# Editing an antibody against a DUF6883 domain-containing protein

A proline sat one step from the end of the target chain, offering its rigid ring as a surface to lean on. The target was a DUF6883 domain-containing protein, and the binder was an antibody Fv. All structures and binding outcomes described here were computed rather than measured.

Target sequence: MTDGEQLSNCEKAHIADVKLYRYLLNHEHPEGKSKARFYERIGYTPDQAEQLRSDLIRLACSGSVRGVQANAQGRKYAVVGPINAPNGRTYHLLSVWAVEPPNDEPRLVTAYPS

Starting design: VH: QVQLQESGPGLVKPSETLSLTCTVSGGSIIDDDQYWGWIRQPPGKGLEWIGSIFGSEAAEYNPSLKSRVTISVDTSKNQFSLKMNSMTAADTAVYYCAREQYFYDPSQPYFGARIVQYWGQGTLVTVSS VL: QSALTQPPSVSGAPGQRVAISCTGSSANEYISNAMHWYQQLPRTAPKLLIYGNPKRPSGVPDRFSGSQSGTSASLVITGLQPEDEADYFCQSFSIFKEMHVFGTGTKVTVL

Numbering runs sequentially along each chain, not by an antibody scheme. Binder residues are labelled heavy or light, and the rest belong to the target.

At the start, heavy Y35, F54 and A58 surrounded that proline, P113. Light I95 and F96 lay against the target's strands, while acidic binder residues paired with target K35, R41 and R89.

## Heavy E60I

The heavy E60I variant was predicted to engage the target more strongly than the starting design did. This CDR-H2 glutamate had only grazed target Y112, and isoleucine made no lasting contact, so the contacts did not explain the gain. The variant became the running best.

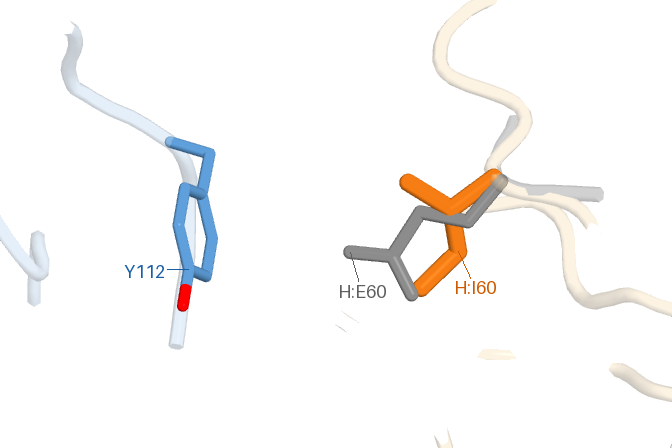
Heavy E60I near target Y112, with the old side chain gray, the new one orange and the target blue. Dashes in these pictures mark polar contacts in a single prediction; the text goes by what most predictions agree on, which may be fewer bonds.

## Light E98N

The prediction was that light E98N weakened binding. In CDR-L3, asparagine still rested on target Y112 but lacked glutamate's salt bridge to K35. Heavy A59 also lost its backbone hydrogen bond to target S34. Either loss may have mattered in this setting, and the edit was dropped.

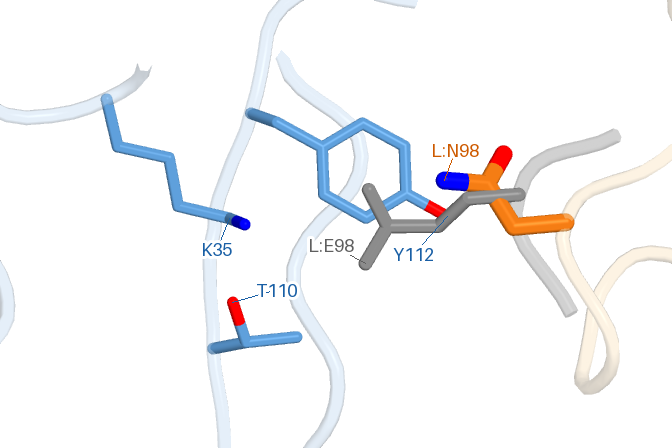
Light E98N with target K35, T110 and Y112.

## Heavy D33S, heavy S56G and light Y30E

Here's the takeaway for heavy D33S, heavy S56G and light Y30E: predicted binding improved. In CDR-L1, light Y30 had brushed target V68; glutamate packed against it, hydrogen-bonded backbone to backbone, and formed a salt bridge with R75. Heavy S33 held target R89 by a hydrogen bond in place of a salt bridge, and heavy G56 gave up a marginal contact with R41. No edit could be credited alone, and all three were carried forward.

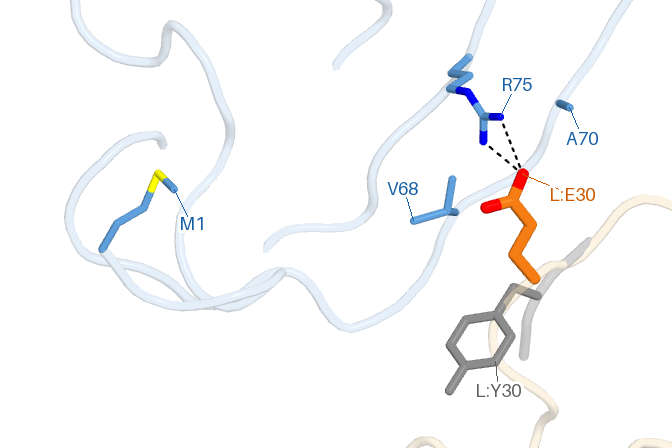
Light Y30E with target M1, V68, A70 and R75.

## Heavy G55R

The heavy G55R variant was predicted to engage the target far less strongly than the running best did. The CDR-H2 glycine had hydrogen-bonded to target R41 through its backbone. With arginine, the binder could not be placed reliably. A long, positive side chain may have suited this arginine-rich patch poorly. Glycine stayed.

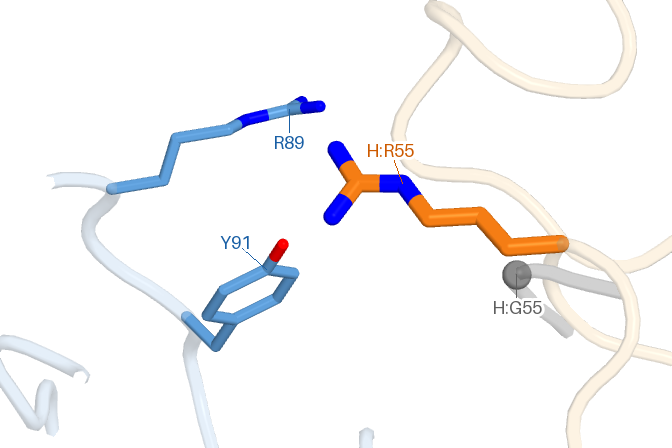
Heavy G55R laid onto the earlier design's pose, with target R89 and Y91.

## Heavy Y104R

Heavy Y104R left predicted binding about unchanged. Both side chains lay against target R66 from CDR-H3. Arginine added a salt bridge to D3 but brought its positive charge close to R66, so the effects may have cancelled. The edit was not kept.

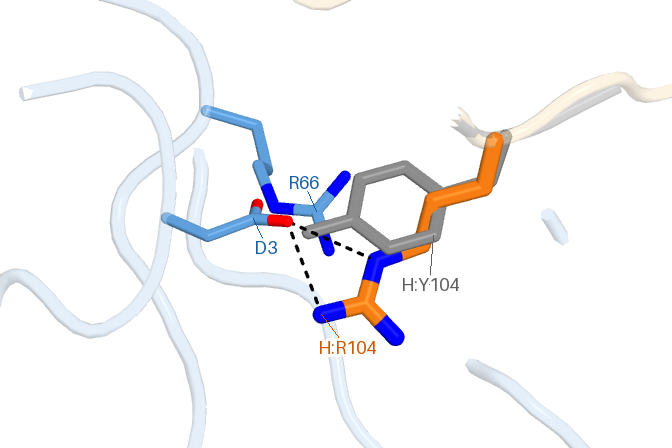
Heavy Y104R with target D3 and R66.

## Heavy F54Y, heavy F111Y and light F96K

For heavy F54Y, heavy F111Y and light F96K, the takeaway was a steep fall in predicted binding. Heavy F54 had nestled against target F38, Y91 and P113, and heavy F111 against R66. Light F96 had covered a broad strand surface including V68, A78 and V96. No trustworthy pose emerged for the variant. Putting lysine's charge on that greasy patch was a plausible cause, though the added hydroxyls could also have hurt. All three edits were discarded.

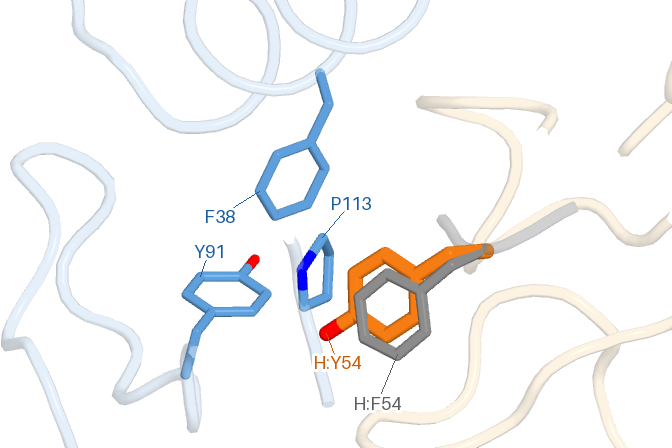
Heavy F54Y laid onto the earlier design's pose, with target F38, Y91 and P113.

## Heavy A58Y

The heavy A58Y variant was modelled as engaging the target more strongly than the running best did. Alanine in CDR-H2 had touched target F38 and P113. Tyrosine kept both, reached S34, K35 and Y112, and hydrogen-bonded to K35. The ring apparently filled unused space, outweighing the loss of heavy E57's salt bridge to target R41. This became the running best.

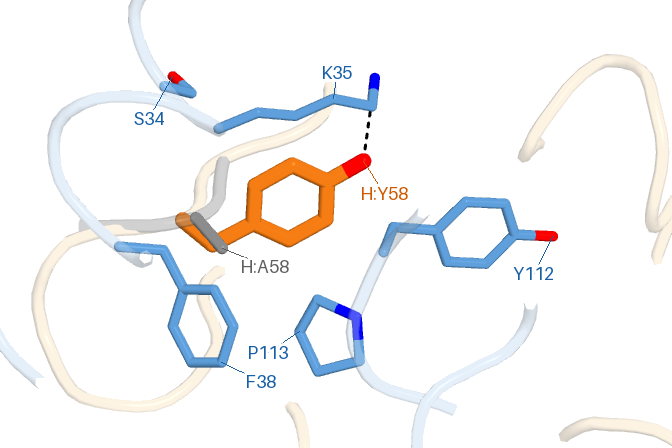
Heavy A58Y with target S34, K35, F38, Y112 and P113.

## Heavy Y104K, light I95Y and light E98Y

The prediction was that heavy Y104K, light I95Y and light E98Y greatly weakened binding. Heavy K104 left target D3 and R66 and merely skimmed H92. Light Y95 spread over R66, A78, V80 and L94 but lost isoleucine's backbone hydrogen bond to Y112. Light Y98 stayed on Y112 without the salt bridge to K35. The new rings may have crowded CDR-L3, though no edit was isolated. None was kept.

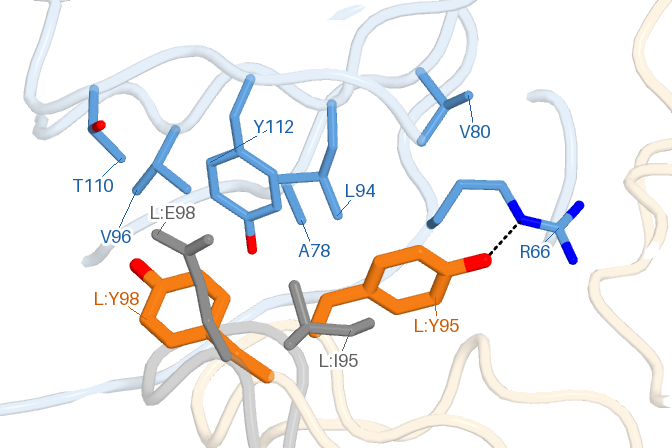
Light I95Y and E98Y with target residues including R66, A78, L94 and Y112.

## Heavy A59T, light N53R and light E98N

Here's the takeaway for heavy A59T, light N53R and light E98N: computed binding improved. Heavy T59 preserved the backbone hydrogen bond to target S34, and light position 53, in CDR-L2, made no stable contact before or after. Light N98 again gave up the K35 salt bridge. Elsewhere, heavy E57 regained target F38 and R41, while heavy Y58 lost its hydrogen bond to K35.

Since light E98N had hurt alone, its companions or the changed background probably made the difference. All three were carried forward.

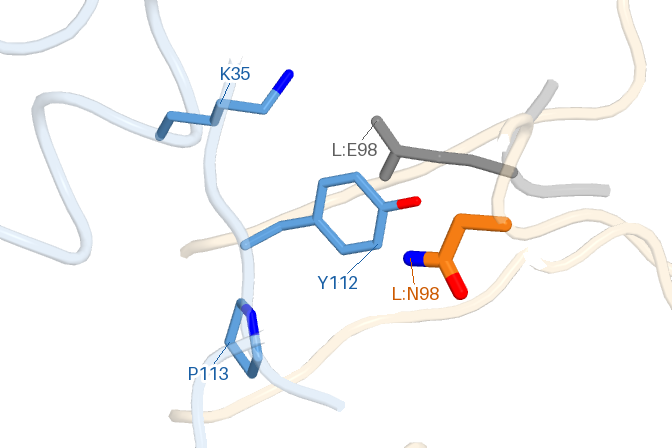
Light E98N with target K35, Y112 and P113.

## Heavy D31I, heavy Y35V and light I31P

The variant with heavy D31I, heavy Y35V and light I31P was predicted to bind far less strongly than the running best. In CDR-H1, heavy I31 lost aspartate's bonds to target R89, and heavy V35 lost tyrosine's hold on P113. Light P31 lost the packing and backbone hydrogen bond with V68, perhaps because proline lacks an amide hydrogen. Any of these could have contributed, and the set was dropped.

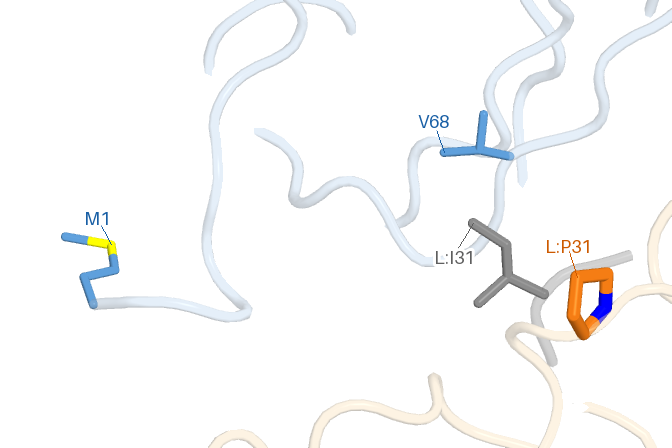
Light I31P with target M1 and V68.

## Heavy Y35A

Heavy Y35A sharply weakened predicted binding. Tyrosine had pressed against target P113 and hydrogen-bonded to its backbone, and alanine did neither. The pose shifted, separating heavy D31 from target R89 and heavy F54 from Y91. This suggested that the tyrosine helped seat the surrounding loops, and it stayed.

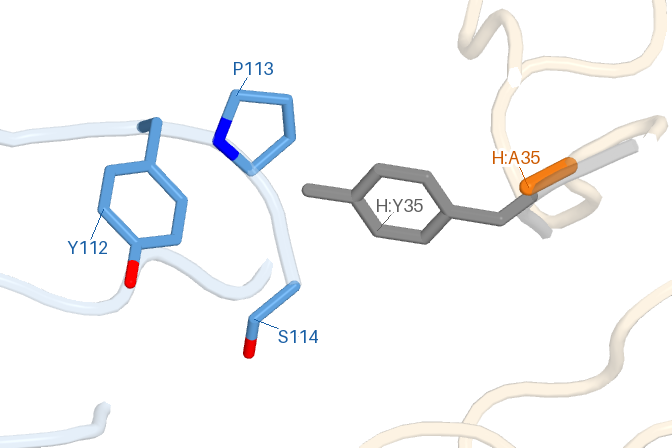
Heavy Y35A with target Y112, P113 and S114.

## Heavy Y58H

For heavy Y58H, the takeaway was that modelled binding deteriorated. Histidine still met target K35, F38, Y112 and P113, and exchanged packing on S34 for a hydrogen bond. Its smaller, more polar ring probably filled the space less well, consistent with alanine also trailing tyrosine. The running best stood.

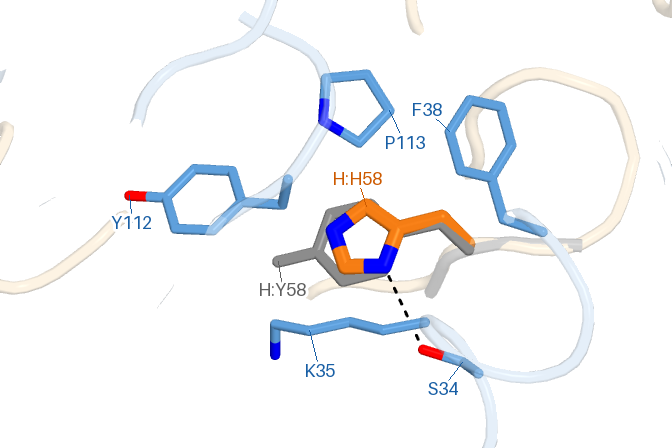
Heavy Y58H with target S34, K35, F38, Y112 and P113.

## Heavy G55H, E57R and Y110F

The variant with heavy G55H, E57R and Y110F was expected to engage the target far less strongly than the running best did. Heavy H55 found target F38 and Y91 but lost the backbone hydrogen bond to R41. Heavy R57 replaced salt bridges to R37 and R41 with a like charge beside R41, a likely source of repulsion. In CDR-H3, heavy F110 lost the hydrogen bond to T2 and most of the packing on V65 and R66. The pose shifted, the blame could not be divided, and no edit was kept.

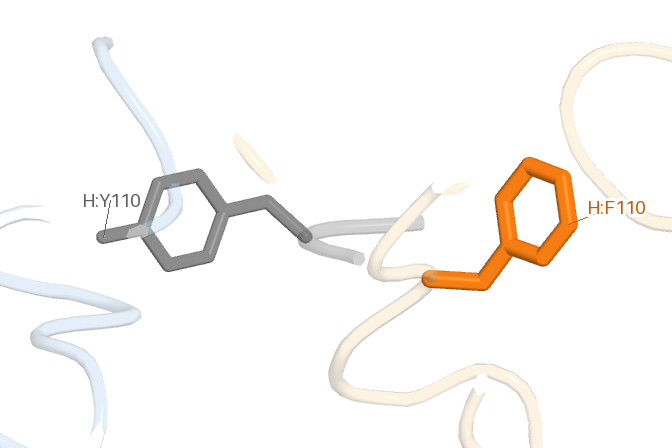
Heavy Y110F, with the old binder laid onto the new pose and no target residue near enough to draw.

## Heavy Y102A, heavy Y104R and light N98Q

The prediction was that heavy Y102A, heavy Y104R and light N98Q left binding roughly unchanged. Heavy A102 lost a hydrogen bond to target R66 and only grazed S114. Heavy R104 moved from R66 to H92 and the backbone of S114, while light Q98 remained on Y112. New contacts may have offset the lost ones. The running best stayed as it was.

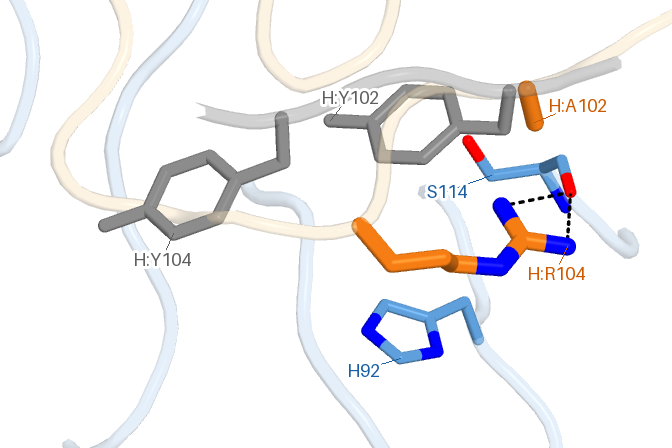
Heavy Y104R and Y102A with target H92 and S114, the old binder laid onto the new pose.

## The final design

The overall best carried heavy D33S, S56G, A58Y, A59T and E60I, plus light Y30E, N53R and E98N. It was predicted to bind far better than the start, with a confidently modelled interface.

Final design: VH: QVQLQESGPGLVKPSETLSLTCTVSGGSIIDDSQYWGWIRQPPGKGLEWIGSIFGGEYTIYNPSLKSRVTISVDTSKNQFSLKMNSMTAADTAVYYCAREQYFYDPSQPYFGARIVQYWGQGTLVTVSS VL: QSALTQPPSVSGAPGQRVAISCTGSSANEEISNAMHWYQQLPRTAPKLLIYGRPKRPSGVPDRFSGSQSGTSASLVITGLQPEDEADYFCQSFSIFKNMHVFGTGTKVTVL

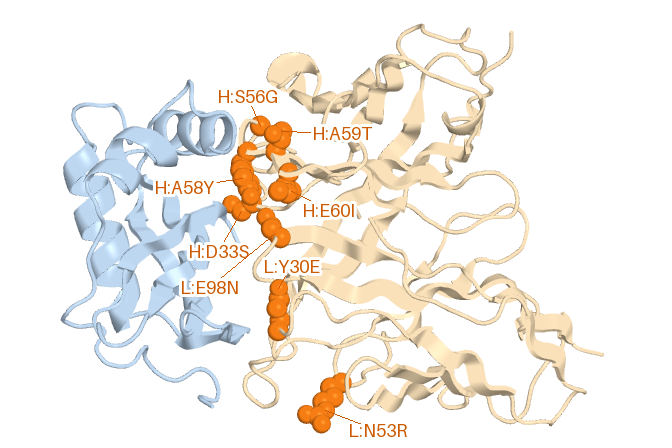
The final complex, with the target pale blue, the binder pale orange and side chains that differ from the start as orange spheres.

## What this target wants

The predictions favored aromatic rings around target P113 and F38. Single edits supported tyrosine at heavy 35 and 58, where smaller side chains did worse, and heavy F54 completed the cluster. Beside target R37, R41 and R89, the favored designs kept glycine at heavy 55 and acids at heavy 31 and 57.

Along the strands, they kept hydrophobic light I95 and F96, with light I31 pairing its backbone with target V68. Evidence for these, for heavy F54 and for the acids came only from combined edits. Heavy 102 and 104 appeared more tolerant.

The predictions argued against shrinking heavy Y35 or Y58 and against adding bulk or positive charge near target R41. More tentatively, they discouraged a charge at light 96, a large ring at light 95 and proline at light 31.